# A nanobody against an anti-sigma factor antagonist

The target was the anti-sigma factor antagonist from an Anaerolineaceae bacterium.

Target sequence: MEIRTEIMKRTVLVTVSGEVNSATAPELDQLLREQIAAGHKNLVVNLQDVSFMSSAGLQALIGAQMKVRRMVPPGNVVLSEVPPRLKETFELVGFHHVFTLYDSNLEAVGSF

Starting nanobody, numbered sequentially like the target: EVQLQASGGGFVQPGGSLRLSCAASGATSSNYIMGWFRQAPGKEREFVSAILAIAQPFHYYADSVKGRFTISRDNSKNTVYLQMNSLRAEDTATYYCAWGDLGPGPPRFDYWGQGTQVTVSS

Modelled complex:
Amino acid sequence: MEIRTEIMKRTVLVTVSGEVNSATAPELDQLLREQIAAGHKNLVVNLQDVSFMSSAGLQALIGAQMKVRRMVPPGNVVLSEVPPRLKETFELVGFHHVFTLYDSNLEAVGSF
Amino acid sequence: EVQLQASGGGFVQPGGSLRLSCAASGATSSNYIMGWFRQAPGKEREFVSAILAIAQPFHYYADSVKGRFTISRDNSKNTVYLQMNSLRAEDTATYYCAWGDLGPGPPRFDYWGQGTQVTVSS
């Protein structure tokens, strides 16, 4: 698993690649916590190159939503370029009730 | 309208345990967040723990309680529980249960219970 961050005006783009499993999900969780602790509350998480995401990875994404809700004004975490197989998993678990999904980084960043 | 009834508070020595429960009535949504906040005198209300009740449920904890508190749910009774172990004096607070409907974006807690007092003291 690799994670890359790009800071834009009001937004941080977090690009995740590879497999997010129980061994690698703590790294994703820590990075999201660090971005939020640094004051970033408008997060785009790009999942285009994610081959697998465990429940621990899903937990890390929810944890970020739980943290940005407390900021003033509240932030938001949105997802971009979710692969079709992963999108099916997200719909099955109910992630569309917690996250807005965008087809592109441009649309996702533009939502802020 | 969602109504919440919290119970299970009390007095306990440091290192002890308590179990809180919160029963919800009037809830019609199958996708919601339900959990616990606490407020000590002179302090702001703070998040403790929640269950994100979607098709695959998720449990979330504040860092200060991870490993000591466990949240659980009884789906058949619309009730959540907070098992509090290894209690410390700083856990002394009024504990409030809260409930919210889900929508895309950060979860919101729209309905609140009356609270139950937890006092940890020697």
């Amino acid at each position: 698993m690799e994670i890359r961050t790009e800071i834009m005006k009001r937004t941080v783009l977090v690009t995740v690649s590879g497999e997010v499993n129980s061994a690698t999900a703590p790294e994703l969780d820590q990075l999201l916590r660090e971005q939020i602790a640094a004051g970033h509350k408008n997060l785009v998480v790009n999942l285009q190159d994610v081959s697998f995401m465990s429940s621990a990875g899903l937990q890390a994404l929810i944890g970020a939503q739980m943290k940005v809700r407390r900021m003033v004004p509240p932030g938001n975490v949105v997802l971009s370029e979710v692969p079709p197989r992963l999108k099916e998993t997200f719909e099955l678990v109910g992630f569309h009730h917690v996250f807005t999904l965008y087809d592109s980084n441009l649309e996702a960043v533009g939502s802020f | 309208e969602v109504q919440l009834q919290a119970s299970g508070g009390g007095f306990v020595q440091p290192g002890g345990s308590l179990r809180l429960s919160c029963a919800a009535s009037g809830a019609t949504s199958s996708n919601y967040i339900m959990g616990w906040f606490r407020q000590a005198p002179g302090k702001e209300r703070e998040f403790v723990s929640a269950i994100l009740a979607i098709a695959q449920p998720f449990h979330y904890y504040a860092d200060s309680v991870k490993g000591r508190f466990t949240i659980s749910r009884d789906n058949s009774k619309n009730t959540v529980y907070l098992q509090m172990n290894s209690l410390r004096a700083e856990d002394t607070a009024t504990y409030y249960c809260a409930w919210g409907d889900l929508g895309p974006g950060p979860p919101r807690f729209d309905y609140w219970g009356q609270g139950t007092q937890v006092t940890v003291s020697s």

All structures and shifts in binding described here were computed, and none was confirmed by measurement.

## CDR2 and CDR3

Following L52I and G105A in the binder, the target was predicted to be bound far better than by the starting design. In CDR3, A105 traded glycine's backbone hydrogen bond to target V98 for packing against V98 and F99. In CDR2, I52 only grazed target I62 and V98, where leucine had packed. Alanine may have steadied the loop, though either change could explain the gain. This mutant became the reference.

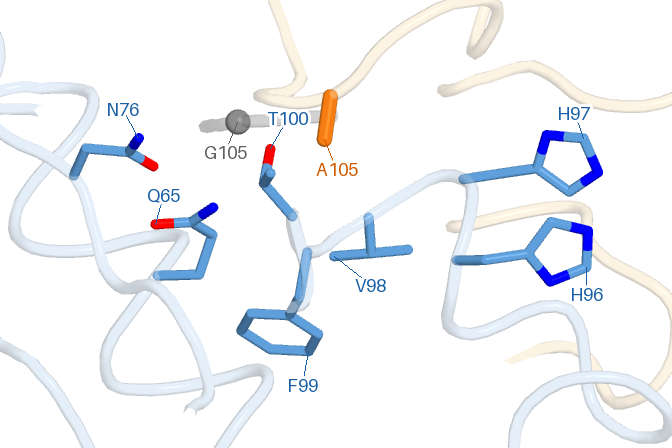
G105A near target V98 and F99, with the old side chain gray, the new one orange and target residues blue. Dashes in these pictures mark polar contacts in a single prediction; the text counts only contacts that most of the models share.

A55M and F58W in the binder greatly weakened predicted binding. The tryptophan kept most of F58's contacts, with target L58, Q59, I62 and F95, but binder positions 55 and 56 both lost their backbone hydrogen bonds to target V93. The extra bulk may have pushed CDR2 out of register.

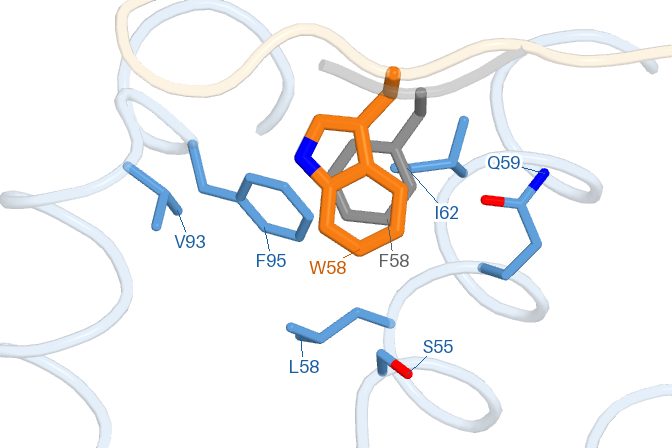
F58W among target L58, Q59, I62 and F95.

I54T with P107L was likely a large setback, by the prediction. Binder I54 had rested against target V93, G94, H97 and V98, whereas the smaller, polar threonine merely brushed Q59 in a different pose. Binder position 107 moved from target Q65, R69 and V98 to S55, L58, V93 and F95. Losing a hydrophobic anchor may have let the nanobody shift.

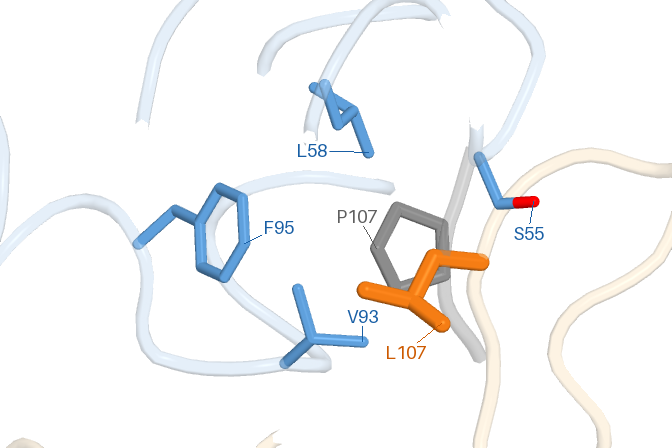
P107L near target S55, L58, V93 and F95, with the old binder overlaid on the new pose.

My guess from the modelling was that F58Q and P107F weakened binding greatly. Glutamine hydrogen-bonded to target Q59 but gave up the ring's packing on target L58 and V93, probably a poor trade in so nonpolar a spot. Binder F107 reached target M66, while binder A105 came away from V98 and F99.

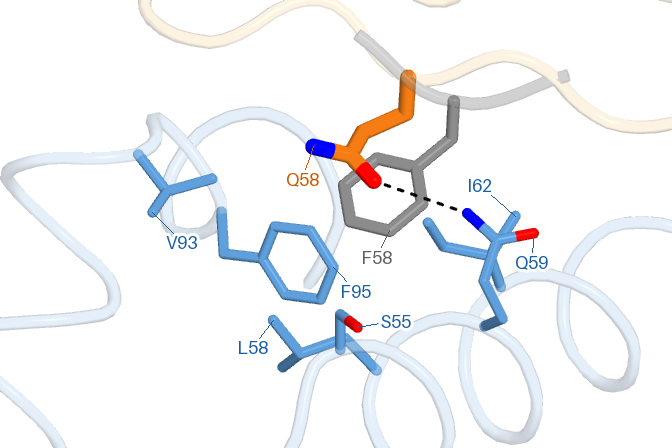
F58Q beside target L58, Q59, I62 and F95.

The computed affinity conferred by L102S and P107N trailed that of the reference by a wide margin. Serine lost the backbone hydrogen bond to target H97, and asparagine packed only against target R69, leaving Q65 and V98. These polar side chains probably covered the surface around V98 less well.

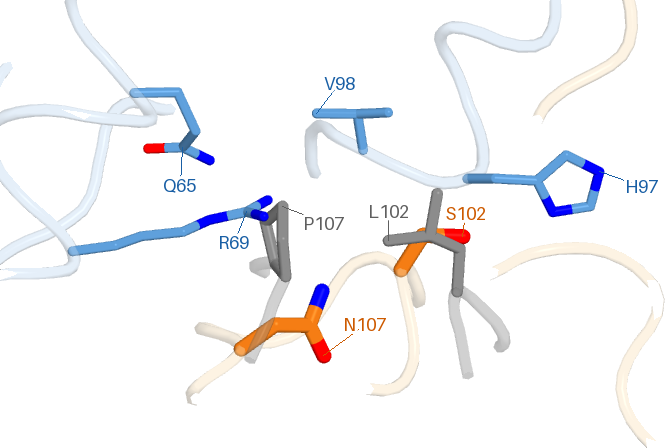
L102S and P107N near target Q65, R69, H97 and V98.

Following F58W and A105I, the target was predicted to be bound far worse than by the reference. Tryptophan retained only target Q59 and I62, and binder A55 again lost its hydrogen bond to V93. Binder I105 shifted from target V98 toward H97. Both mutants carrying tryptophan had disturbed the same backbone pairing, suggesting that its ring was too large.

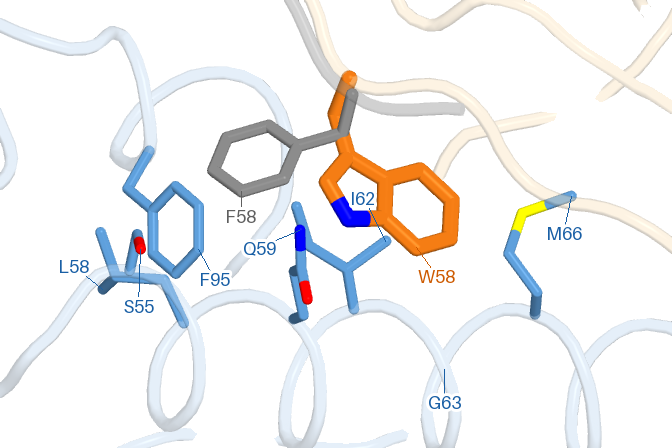
F58W near target Q59, I62 and F95.

## The tip of CDR2

I54G and A55G in the binder weakened predicted binding. The old residues had covered target V93 and its neighbors, with A55 also bonding to the V93 backbone. Neither glycine made a lasting contact, and the pose changed. Removing the side chains probably cost both nonpolar surface and loop stiffness.

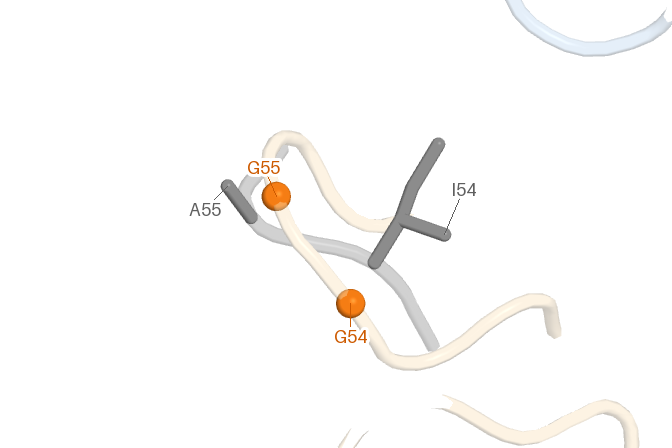
I54G and A55G, with the old binder overlaid on the new pose and no target residue close enough to draw.

I54S with Q56I was likely a setback in the model. The nanobody again settled differently, with serine just grazing target Q59 and binder I56 lying against target M66 instead of bonding to V93. Threonine, glycine and serine at position 54 had all accompanied a changed pose, suggesting that isoleucine helped hold the loop in place.

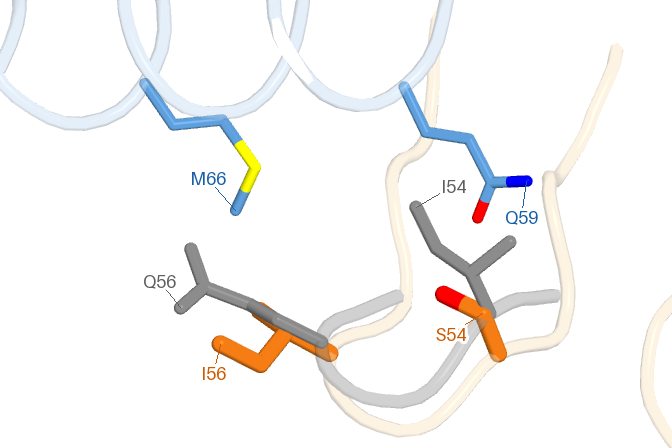
I54S and Q56I near target Q59 and M66, with the old binder overlaid on the new pose.

## Around binder position 58

My guess from the prediction was that I33V and F58M weakened binding greatly. Binder I33, in CDR1, had packed against target M66. Valine shortened that side chain while methionine replaced a rigid ring with a flexible chain. No reliable pose emerged, so the new contacts could not be judged.

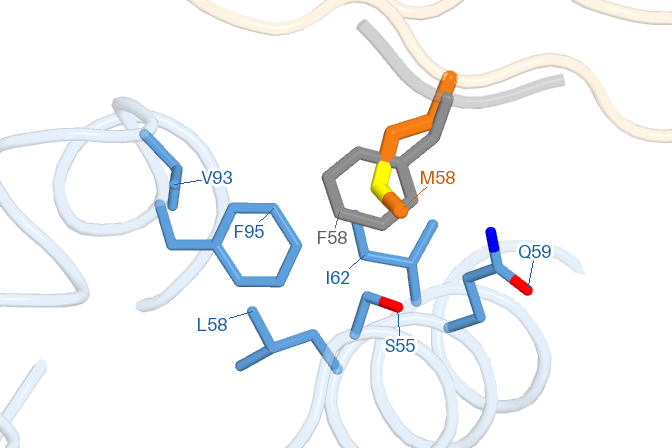
F58M with target L58, Q59, I62 and F95.

The modelled affinity conferred by N31K and F58I fell far short of the reference's. Binder N31 had hydrogen-bonded to target H97, a role that the long, charged lysine might fill poorly, and isoleucine lacked F58's flat face. The complex was too uncertain to test either idea.

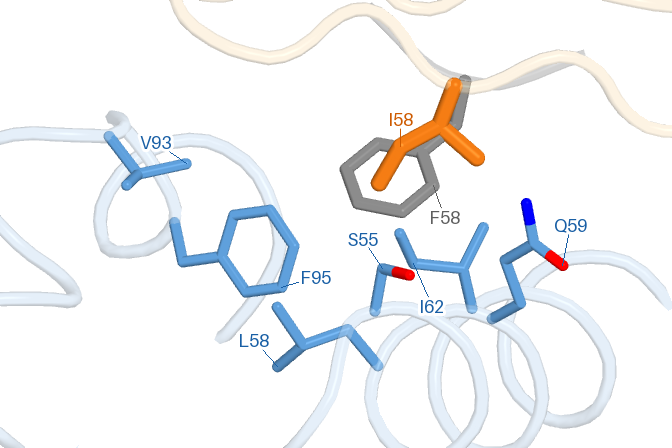
F58I with target L58, Q59, I62 and F95.

Following F58M and P107I, the target was expected to be bound much more weakly. Methionine kept most of the ring's partners but missed target V93, while binder I107 added target M66 and kept the backbone hydrogen bond to R69. Binder L102 lost its bond to H97 and A105 its packing, but these contacts did not clearly explain so large a drop.

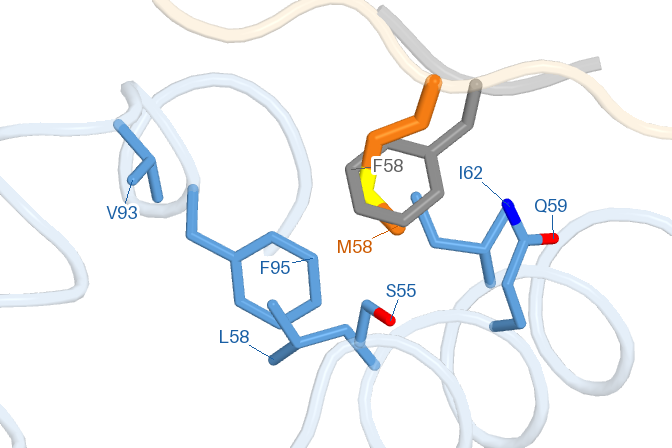
F58M among target L58, Q59, I62 and F95.

F58L and L102A in the binder sharply weakened predicted binding. Both shrank hydrophobic side chains, the first facing target I62 and F95, the second beside target H97. Reduced packing was a plausible cause, but the nanobody could not be placed with confidence.

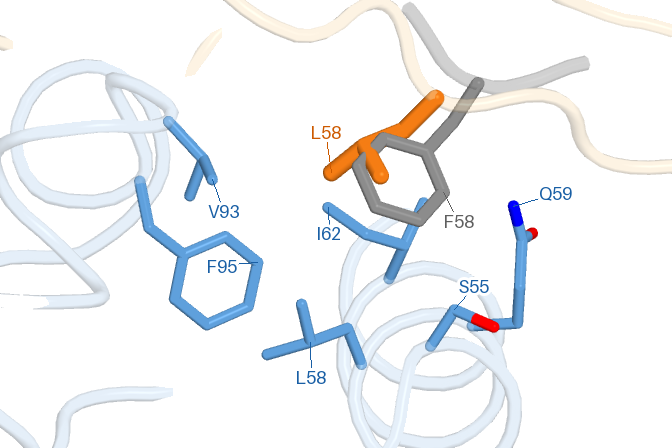
F58L with target L58, Q59, I62 and F95.

F58Y with P106F was likely a major setback, as computed. Tyrosine added only a hydroxyl, yet lost target L58, V93 and F95, perhaps because that nonpolar patch offered it no partner. Binder P106 had packed against target R69 and N76, whereas phenylalanine found no stable contact. Hydrogen bonds to target H97 and from binder A55 to V93 also disappeared.

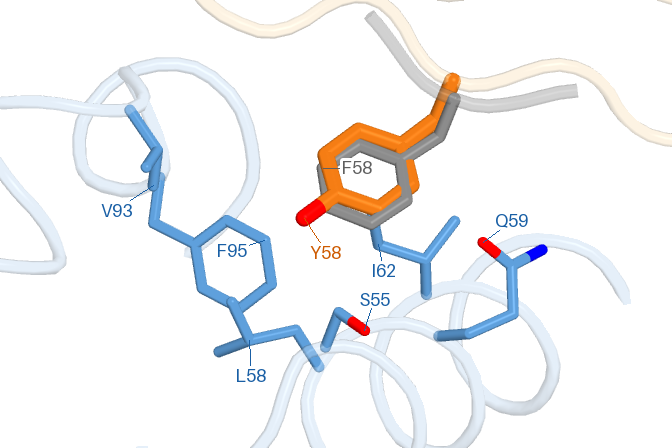
F58Y near target L58, Q59, I62 and F95.

## Binder positions 52 and 106

My guess from the calculation was that I52T and P106E weakened binding greatly. Threonine put a hydroxyl near the nonpolar target residues I62, M66 and V98. Glutamate might have paired with target R69, but it also removed proline's constraint on CDR3. Without a dependable pose, the cause stayed open.

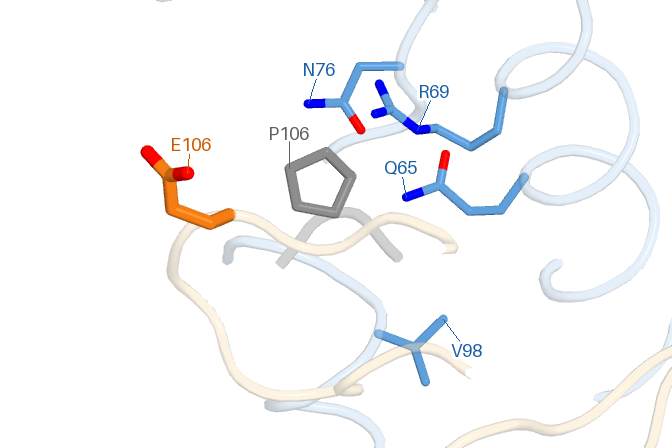
P106E near target R69 and N76, with the mutant overlaid on the earlier design's pose.

The predicted affinity conferred by I52Y and P106F lay far below the reference's. Tyrosine hydrogen-bonded to target Q59 and packed against I62 and F95, while binder F106 left target R69 for M53, L58, L86, T89 and F90. These contacts belonged to a different pose, suggesting that the original arrangement could not accommodate both rings.

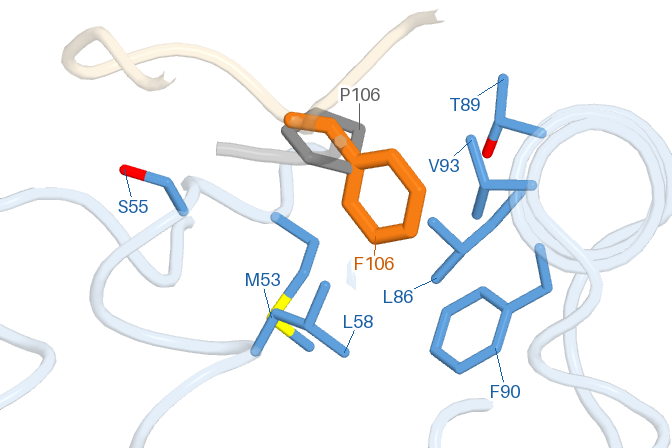
P106F near target M53, L58, L86, T89 and F90, with the old binder overlaid on the new pose.

## The surface around target H97 and R69

Following N31H and F58L, the target was predicted to be bound far less well. Histidine replaced the small amide that had bonded to target H97, and leucine again displaced the ring facing target I62 and F95. As with the earlier F58L mutant, no trustworthy pose resulted, which cast suspicion on the shared change without isolating it.

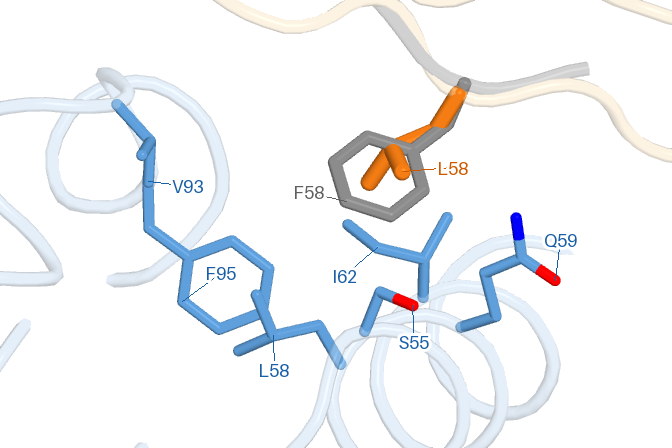
F58L beside target L58, Q59, I62 and F95.

G103R and P107L in the binder strengthened predicted binding. Leucine kept proline's packing on target Q65 and V98 and extended it to M66 and R69. The backbone hydrogen bond to R69 passed to binder P106, which also gained V98, while binder A105 lost its packing. The arginine, replacing a glycine that had grazed target H97, made no persistent contact.

Leucine's broader coverage was the more visible explanation, though an indirect effect of arginine remained possible. The earlier loss with P107L may therefore have come from its partner, I54T. This mutant became the new reference.

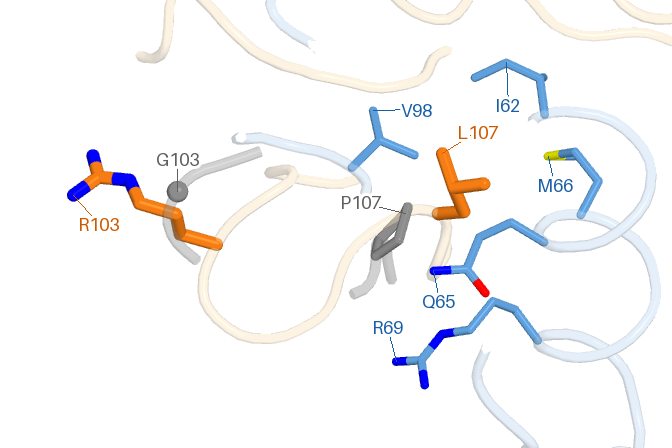
G103R and P107L near target Q65, M66, R69 and V98.

N31F with L102I was likely a large setback, according to the model. Both new side chains still packed against target H97, but phenylalanine could not make asparagine's hydrogen bond, and binder L107 slipped off target R69. Nonpolar contact alone seemed a poor substitute at H97, although the branched isoleucine may also have distorted CDR3.

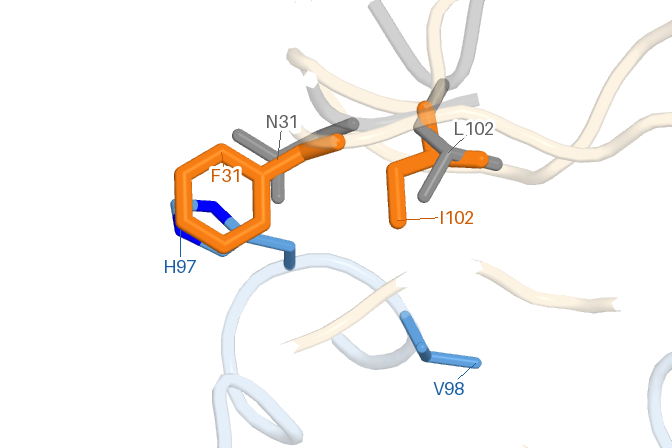
N31F and L102I beside target H97 and V98.

My guess from the modelling was that I54Q and L107Y weakened binding greatly. Glutamine made the CDR2 anchor by target V93 polar, and tyrosine put a larger ring where leucine had fitted among target Q65, M66, R69 and V98. No convincing pose was found, so neither change could be singled out.

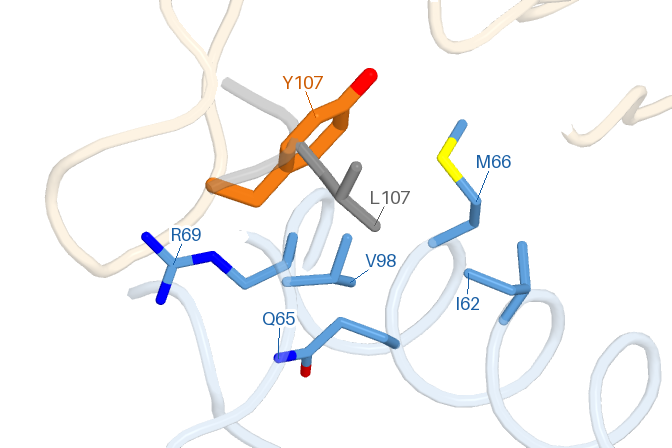
L107Y near target Q65, M66, R69 and V98, with the mutant overlaid on the earlier design's pose.

## The whole interface

The best design carried L52I, G103R, G105A and P107L. It had a confidently modelled interface and was predicted to bind far better than the starting nanobody.

Final sequence: EVQLQASGGGFVQPGGSLRLSCAASGATSSNYIMGWFRQAPGKEREFVSAIIAIAQPFHYYADSVKGRFTISRDNSKNTVYLQMNSLRAEDTATYYCAWGDLRPAPLRFDYWGQGTQVTVSS

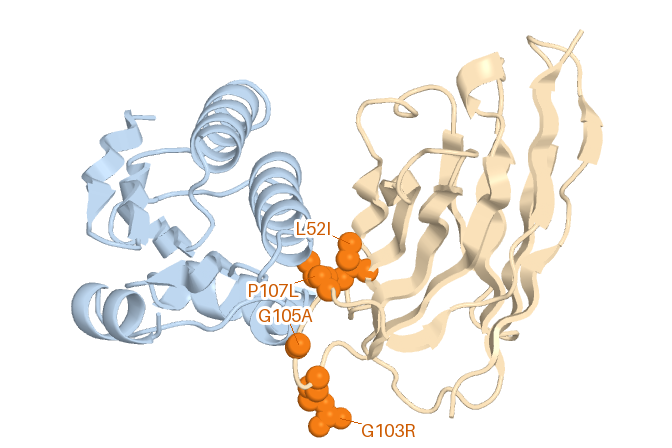
The final complex, with the target pale blue, the binder pale orange and side chains that differ from the start as orange spheres.

Because changes always came in pairs, preferences at single positions remained inferences. In CDR2, the predictions favored phenylalanine at binder position 58, against target L58, Q59, I62 and F95, and isoleucine at 54, over target V93, G94, H97 and V98. They also favored keeping A55 and Q56 paired with the V93 backbone.

Target H97 appeared to want a hydrogen bond from binder N31 and packing from L102. Toward target R69 and V98, the predictions favored proline at 106 and leucine at 107. Binder I33, F47 and Y60 covered target M66, with Y60 also hydrogen-bonding to target K67 and binder D63 forming a salt bridge with target R33.

The predictions argued against replacing the ring at 58, putting glycine or polar residues at 54, removing the proline at 106, or placing aromatic rings at 107. They favored modest nonpolar growth in CDR3 with the CDR2 anchors left intact.